# Side-chain variants of a minibinder against methylmalonyl-CoA mutase

This site on methylmalonyl-CoA mutase poses a mixed chemical problem. An exposed strand edge offers backbone hydrogen bonds, while hydrophobic side chains lie among charged ones on either side. A binder must cover the nonpolar surface without stranding charges away from water or a partner.

Target sequence: MEKKIRILIARLGMDAHWRGSIVVAKALRDAGMEIIYGGNQNPENIVRMAIQEDVDIIGLSSLSGNHLELAPKVVKLLKKEKAGDIKVIFGGTVAPDDIPKLKKAGIVEVFGPGSSLKKIIESVERIAAGPAV

Starting 65-residue minibinder: SNYVTIKLPNTPNMPIPIEDEGKTPAQALRDFGRSLLRAAERIPNEEDRRKMREIAEELFEDARQ

This is the structural model for those sequences.
């Protein structure tokens, strides 16, 4: 049976101006993935929705600058809910110094505004395949 | 054929068609935003209906850029 990668795309916080989230969602859908778009949500709702939909990946974005507070909270809540196998990626404008902080908190990949759609798709496919275990 | 599924906290999944063939990016965003507004009319949960309308407004704002 063909396995489709399932991804929840969501925005963190109240600042909603991520100009590419639907474009990214469409590109991932065209690559054969199942996309669930959650819009602007708090971390608790993102985790609830991700578990309800049995997703492989949560794709987060934010323009608010609260990514160091809110994105790690999603990872923490997933672990609390025994859903740590769900991988979390982040897209948006992130100061270069913040990227290692996000990765240390459990964000698997961070995509800046210049990231190509092809690169995003390839990374998502690699992440969904998981470690070789 | 192409759709994006909208998930809201208290509402069943809503697959919404997205068609961008032959459209500018702004036109595609406006059309999708209007589709979301139509879908919002069928959402019984008031908070989720408001969130759907918020998504549509974000798309309209993006289209104006």
């Amino acid at each position: 049976m063909e396995k489709k990668i399932r991804i929840l795309i969501a925005r963190l916080g109240m600042d909603a101006h991520w100009r590419g989230s639907i474009v990214v969602a469409k590109a991932l859908r065209d690559a054969g993935m199942e996309i669930i778009y959650g819009g602007n949500q708090n971390p608790e709702n993102i985790v609830r929705m991700a578990i309800q939909e049995d997703v492989d990946i949560i794709g987060l974005s934010s323009l608010s600058g609260n990514h160091l507070e809110l994105a790690p909270k999603v990872v923490k809540l997933l672990k609390k809910e025994k859903a740590g196998d769900i991988k979390v990626i982040f897209g948006g404008t992130v100061a270069p110094d913040d990227i290692p902080k996000l990765k240390k908190a459990g964000i698997v990949e961070v995509f800046g505004p210049g990231s190509s759609l092809k690169k995003i798709i390839e990374s998502v496919e690699r992440i969904a395949a998981g470690p070789a275990v | 054929s192409n759709y994006v599924t909208i998930k809201l906290p208290n509402t069943p999944n809503m697959p919404i068609p997205i068609e961008d063939e032959g459209k500018t990016p702004a036109q595609a965003l406006r059309d999708f935003g209007r589709s979301l507004l139509r879908a919002a009319e069928r959402i019984p949960n008031e908070e989720d209906r408001r969130k759907m309308r918020e998504i549509a407004e974000e798309l309209f704002e993006d289209a104006r850029q």

All structures and binding outcomes here are computed, and none is measured. Each mutant is built from and compared with the reference, the best design so far. Initially, the binder's first strand pairs with target Ile35 and Tyr37, and its helices rest against target Ile22, Tyr37 and Arg11.

## 1. I18M

The loop mutation I18M in the binder strengthens predicted binding to the target. Both isoleucine and methionine lie against target Lys26, and the flexible, unbranched methionine may follow the lysine's hydrocarbon stem more easily. The gain comes although binder Thr5 loses its packing against target Ile36, and binder Asp62 its hydrogen bond to target His17. This mutant becomes the reference.

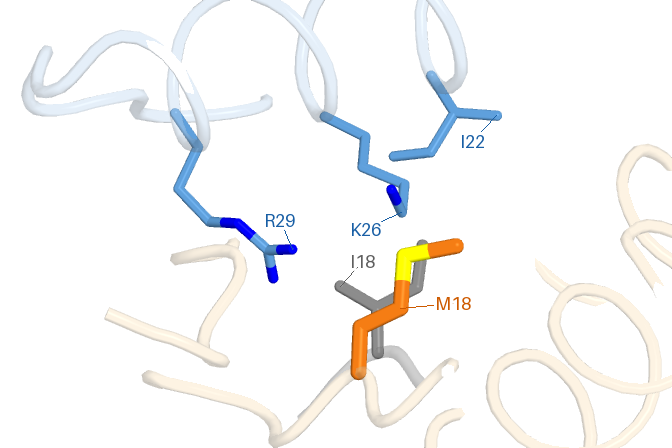
I18M beside target Ile22, Lys26 and Arg29, with the old side chain in gray, the new one in orange and target residues in blue. These views use one predicted model apiece and draw its polar contacts as dashes; a bond that most other predictions lack is treated as absent in the text.

## 2. N13A

If N13A is introduced into the binder, binding is predicted to improve. The loop asparagine hydrogen-bonds to target Glu53, which alanine only grazes. Meanwhile, binder Thr5 regains its packing against target Ile36, and binder Lys7 settles against target Gln52. A hydrogen bond that competes with water may be worth less than a well-seated strand. N13A is carried forward.

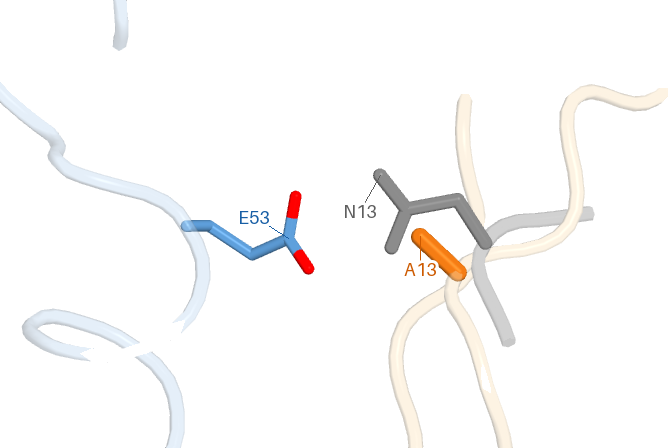
N13A beside target Glu53.

## 3. D20P

Consider D20P. Relative to the reference, predicted affinity is sharply lowered. The loop aspartate forms a salt bridge with target Lys26, whereas proline makes no lasting contact, and binder Ile55 also slips off target Tyr37. Relief from the nearby like charge of target Asp30 apparently cannot repay the lost bridge, and proline may also distort the loop. Asp20 stays.

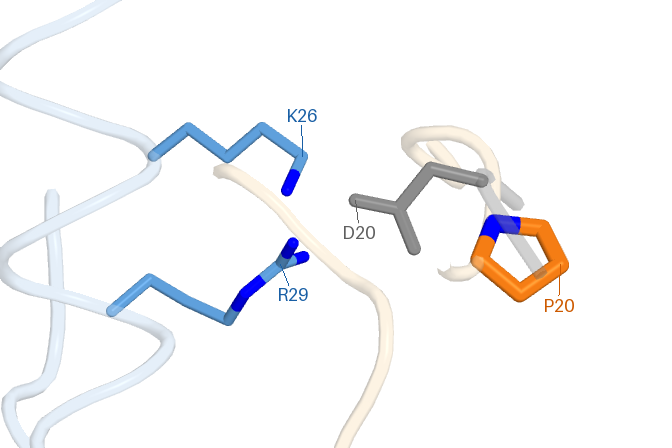
D20P with target Lys26 and Arg29.

## 4. K7M

For this binder, K7M is predicted to hinder binding severely. Methionine preserves this strand position's backbone hydrogen bond with target Tyr37 and its packing against target Ile36, Met49, Gln52 and Glu53. However, it loses the hydrogen bond to Gln52 and removes a positive charge beside Glu53. Since the packing survives, lysine's amino group is probably what matters. New hydrogen bonds elsewhere do not compensate, and the reference is unchanged.

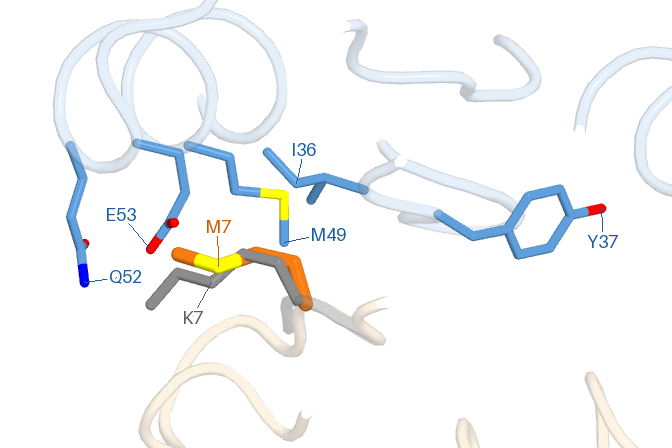
K7M among target Ile36, Tyr37, Met49, Gln52 and Glu53.

## 5. V4I

With V4I on the binder, computed affinity increases relative to the reference. Valine on the first strand lightly contacts target Arg29, Ile35 and Tyr37, and isoleucine extends that reach to target Ile22 and Lys26. The extra carbon plausibly fills space between the target's helix and strand while preserving the β-branching that suits a strand. Ile4 joins the reference.

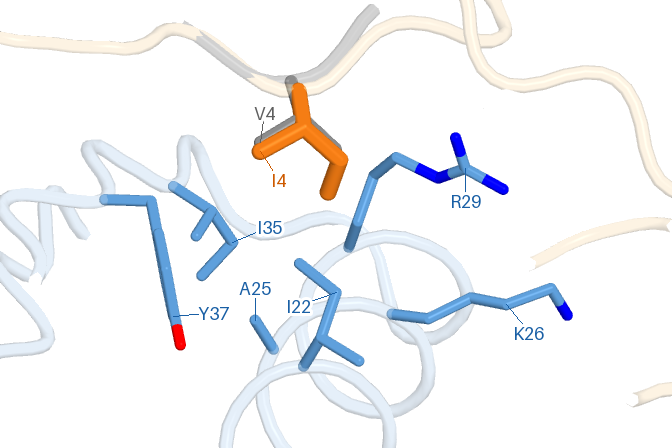
V4I with target Ile22, Ala25, Lys26, Arg29, Ile35 and Tyr37.

## 6. I4A

The strand mutation I4A in the binder greatly weakens predicted binding. Isoleucine reaches both the target's helix and its strand, but the alanine mutant cannot be placed reliably, so its contacts are unknown. Taken with V4I, the result suggests that this position needs hydrophobic bulk that a methyl group cannot supply. Ile4 is retained.

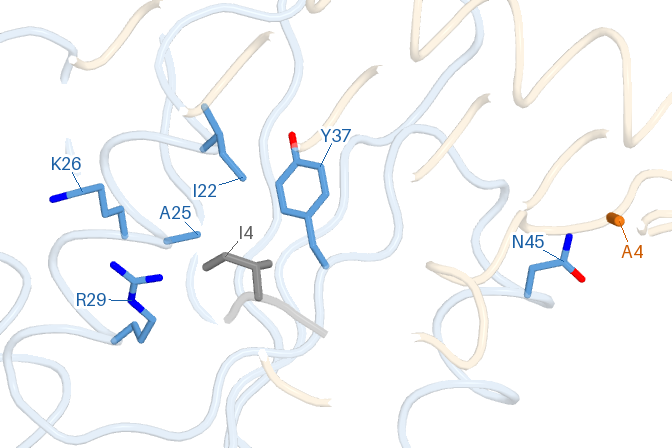
I4A laid onto the reference pose, with target residues including Ile22, Lys26, Arg29 and Tyr37.

## 7. M18F, K51L and L59A

If M18F, K51L and L59A are introduced together, binding is expected to improve. In the binder's loop, Phe18 keeps methionine's packing against target Lys26 and its backbone hydrogen bond to target Arg29. On the binder's second helix, Leu51 trades a hydrogen bond to the backbone of target Asn40 for glancing contact with Asn40 and Gln41, while Ala59 largely gives up packing against target Ile22.

Elsewhere, binder Asp20 gains a salt bridge to target Arg29, binder Asn2 loses its backbone hydrogen bond to that arginine, and binder Glu58 gains packing against target Tyr37. These adjustments may contribute, but no single mutation can be credited. All three are carried forward.

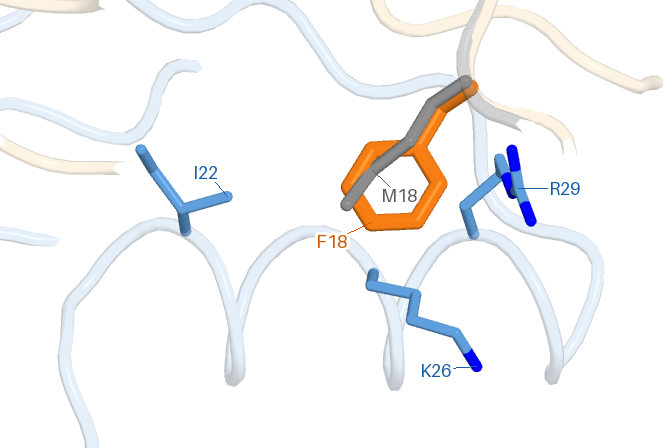
M18F beside target Ile22, Lys26 and Arg29.

## 8. L51P

Consider L51P. Modelled affinity is lowered relative to the reference. Leucine only brushes target Asn40 and Gln41, and proline holds no persistent contact. With so little interface lost, the likelier cost is to the binder's second helix, since proline lacks the amide hydrogen used in helical hydrogen bonding. Leu51 remains.

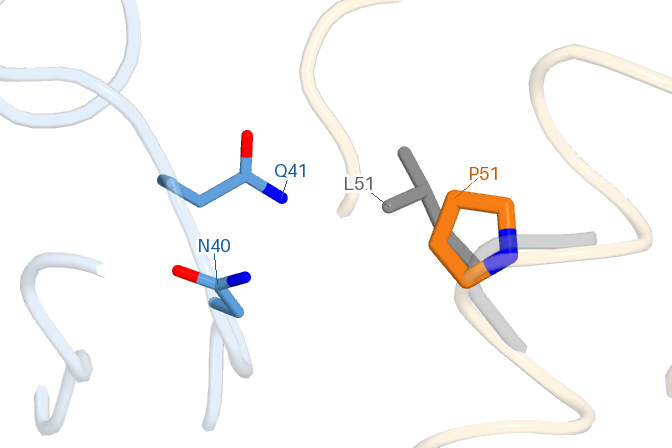
L51P near target Asn40 and Gln41.

## 9. F18L

For this binder, F18L is predicted to be roughly binding-neutral. Leucine maintains the packing against target Lys26 and the backbone hydrogen bond to target Arg29. Binder Ile4 gains contact with target Ala25, while binder Asp20 loses its bridge to Arg29. An aromatic ring thus seems unnecessary, and the earlier gain over isoleucine may reflect a preference for hydrophobic side chains without β-branching. The reference keeps Phe18.

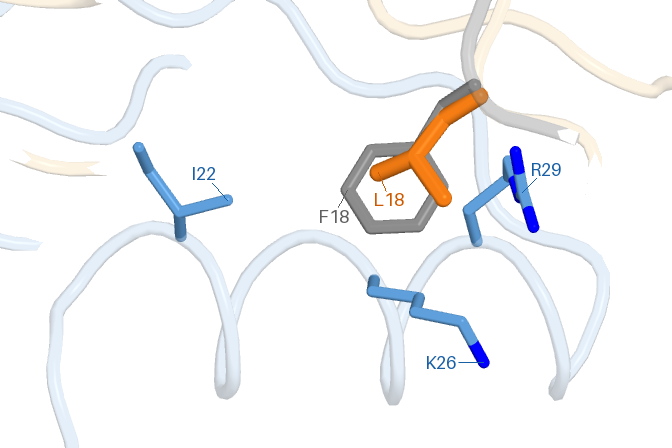
F18L with target Ile22, Lys26 and Arg29.

## 10. P9W

With P9W on the binder, predicted affinity falls far below that of the reference. The loop proline nestles against target Gln41, Asn45 and Met49, and its backbone hydrogen-bonds to target Arg48. The mutant yields no trustworthy arrangement of the complex. Tryptophan is probably too large for this spot, and the loop may also miss proline's rigidity. The mutation is dropped.

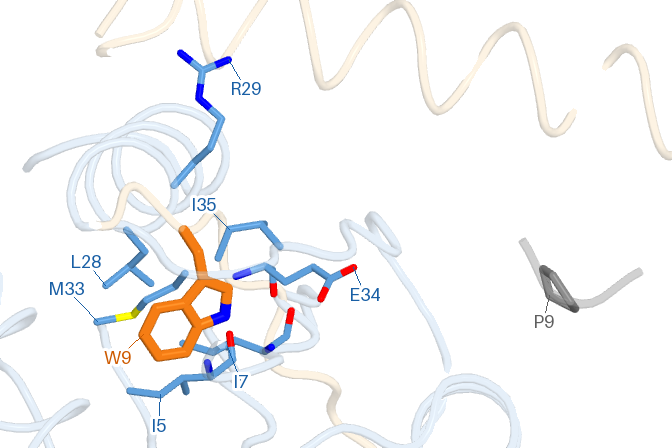
P9W laid onto the reference pose, with target residues including Leu28, Arg29, Met33 and Ile35.

## 11. I55L

The helix mutation I55L in the binder weakens predicted binding. Isoleucine rests on target Tyr37 and Gly39, whereas leucine holds only Tyr37. Binder Glu58 gains contact with target Ile22, but binder Asp20 loses its bridge to target Arg29. Because leucine and isoleucine are isomers, the difference likely lies in how their shapes fit the surface at the glycine. Ile55 stays.

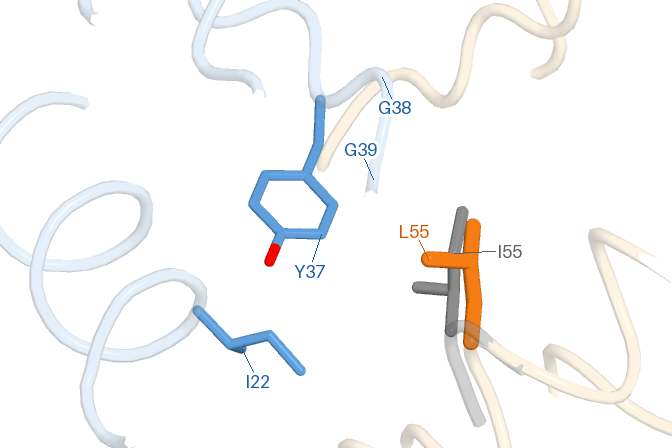
I55L against target Ile22, Tyr37, Gly38 and Gly39.

## 12. N2D, L51K and I55Q

If N2D, L51K and I55Q are introduced into the binder, binding is predicted to weaken greatly. Loop position 2 loses its faint contact with target Arg29, as does helix position 51 with target Asn40 and Gln41. Binder Gln55 exchanges packing against target Tyr37 and Gly39 for a backbone hydrogen bond to target Trp18. Binder Phe18 and Asp20 also lose their polar links to Arg29. A packing defect at position 55 would agree with I55L, but the three effects cannot be separated. None is kept.

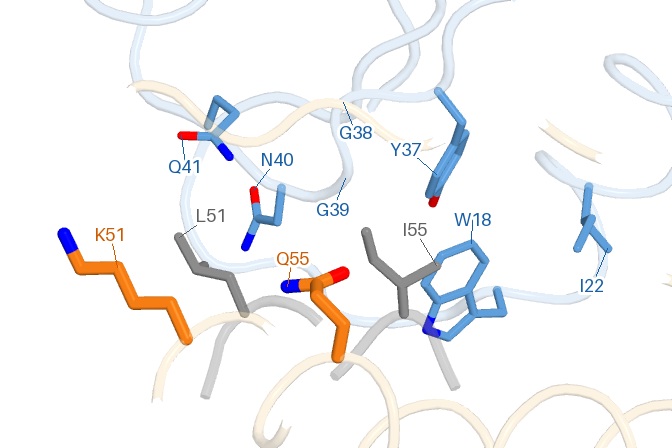
I55Q and L51K with target residues including Trp18, Tyr37, Gly39, Asn40 and Gln41.

## 13. D62T

Consider D62T. Computed affinity drops steeply relative to the reference. The aspartate, late in the binder's second helix, skims target Gly20 through Val23, while threonine has no stable contact and the binder shifts. Such light contacts do not explain so large a loss. One possibility is that the negative charge suits the start of the target helix, where backbone amides are exposed. Asp62 is retained.

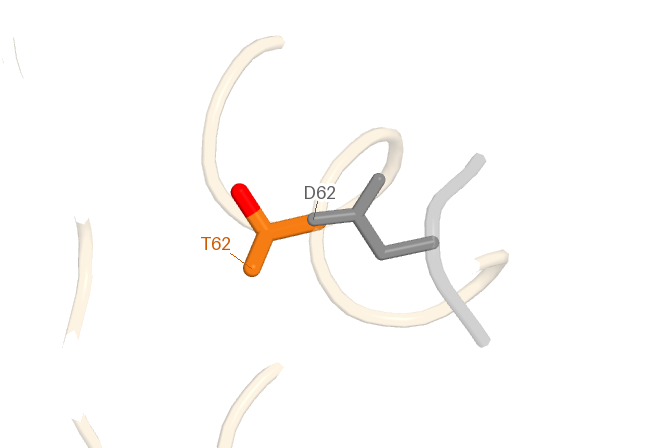
D62T with the old binder laid onto the new pose, where no target residue is close enough to draw.

## 14. A13Y

For this binder, A13Y is expected to hinder binding. Tyrosine, like alanine, makes only marginal contact with target Glu53. Although binder Ile4 gains contact with target Ala25, binder Lys7 loses its hydrogen bond to target Gln52, and binder Asp20 its bridge to target Arg29. Alanine outranks both asparagine and tyrosine, suggesting that a small residue lets other contacts settle. Ala13 remains.

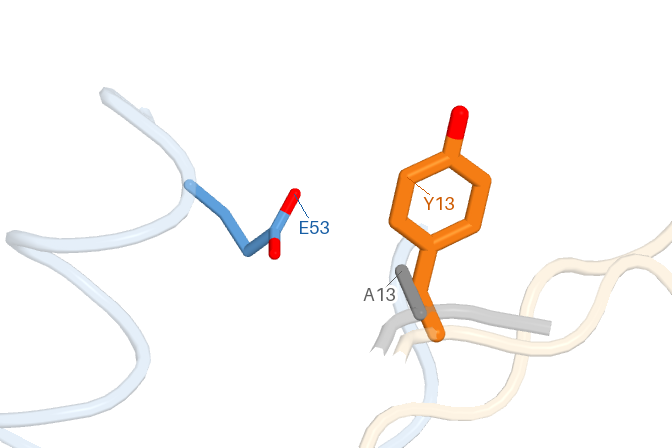
A13Y beside target Glu53.

## 15. E58W

With E58W on the binder, modelled affinity is greatly decreased relative to the reference. The helical glutamate lies against target Arg11 and Tyr37, forming a salt bridge with the first and a hydrogen bond with the second. No dependable binding geometry emerges for the mutant. Tryptophan cannot replace the charge pairing, and its bulk may crowd the site. Glu58 stays.

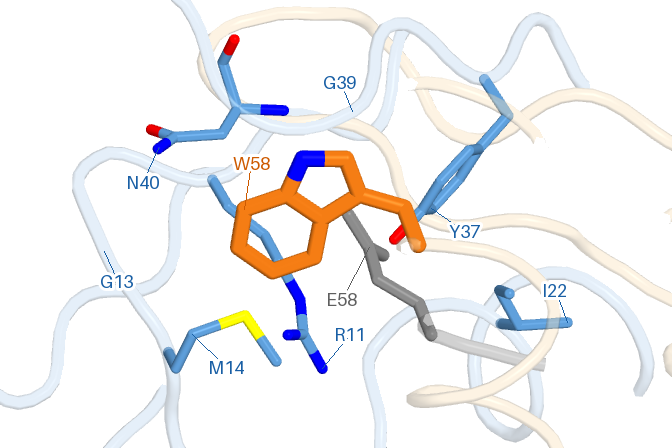
E58W laid onto the reference pose, with target residues including Arg11, Ile22 and Tyr37.

## 16. S1K, T5Y and Q65T

The combination of S1K, T5Y and Q65T in the binder strongly weakens predicted binding. Binder Thr5 pairs its backbone with target Ile35 and Tyr37 and leans on target Ile36. The mutant docks differently, leaving Tyr5 without a consistent partner. Binder position 1 loses a slight contact with target Arg29, and position 65 has no firm contact before or after. Disrupted strand pairing is a plausible cause, although T5Y is not tested alone. The reference is unchanged.

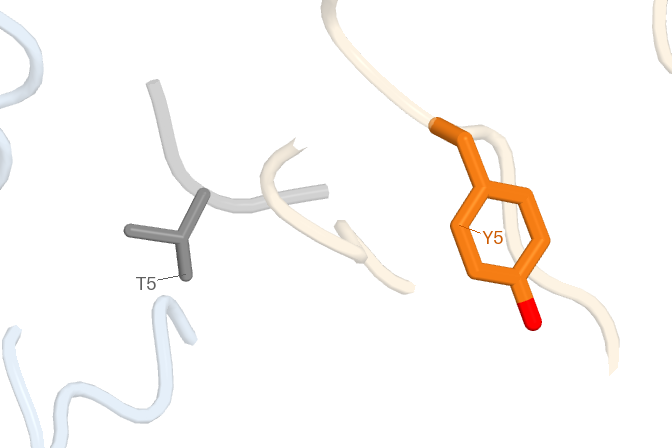
T5Y with the old binder laid onto the new pose and no target residue near enough to show.

## The final design and what the target favors

The best design overall is mutant 7, which carries V4I, N13A, I18F, K51L and L59A relative to the start. Its predicted binding is far better, and its interface is modelled with confidence.

Final sequence: SNYITIKLPNTPAMPIPFEDEGKTPAQALRDFGRSLLRAAERIPNEEDRRLMREIAEEAFEDARQ

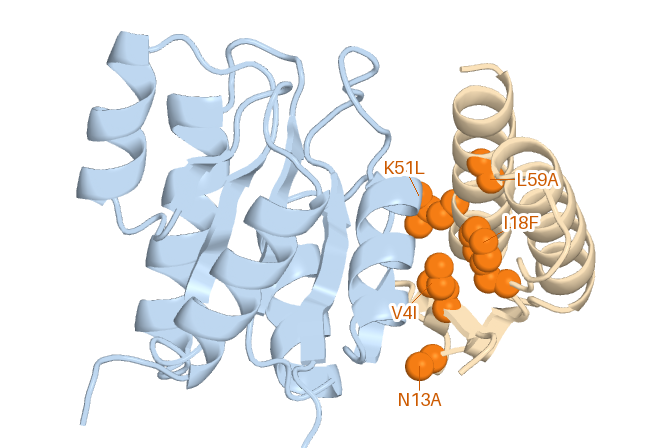
The final complex, with the target in pale blue, the binder in pale orange and side chains that differ from the start as orange spheres.

The predictions favor a binder strand that pairs with target Ile35 and Tyr37 through the backbones of Thr5 and Lys7. Along that strand and just beyond it, they favor isoleucine's bulk at position 4, a lysine at 7 that reaches target Gln52 and Glu53, and a compact proline at 9. The following loop does best with a small residue at 13, a hydrophobic one such as phenylalanine or leucine at 18, and aspartate at 20 facing target Lys26 and Arg29.

On the second helix, the predictions favor isoleucine at 55 over target Tyr37 and Gly39, glutamate at 58 against target Arg11 and, for less clear reasons, aspartate at 62. Binder Ile6 and Phe32 cover target Tyr37 and Ile22, respectively, but are not varied. The changes to avoid, by these predictions, are removing the charge at 7, 20, 58 or 62, shrinking position 4, placing large aromatic rings at 9, 13 or 58, and introducing proline at 20 or 51.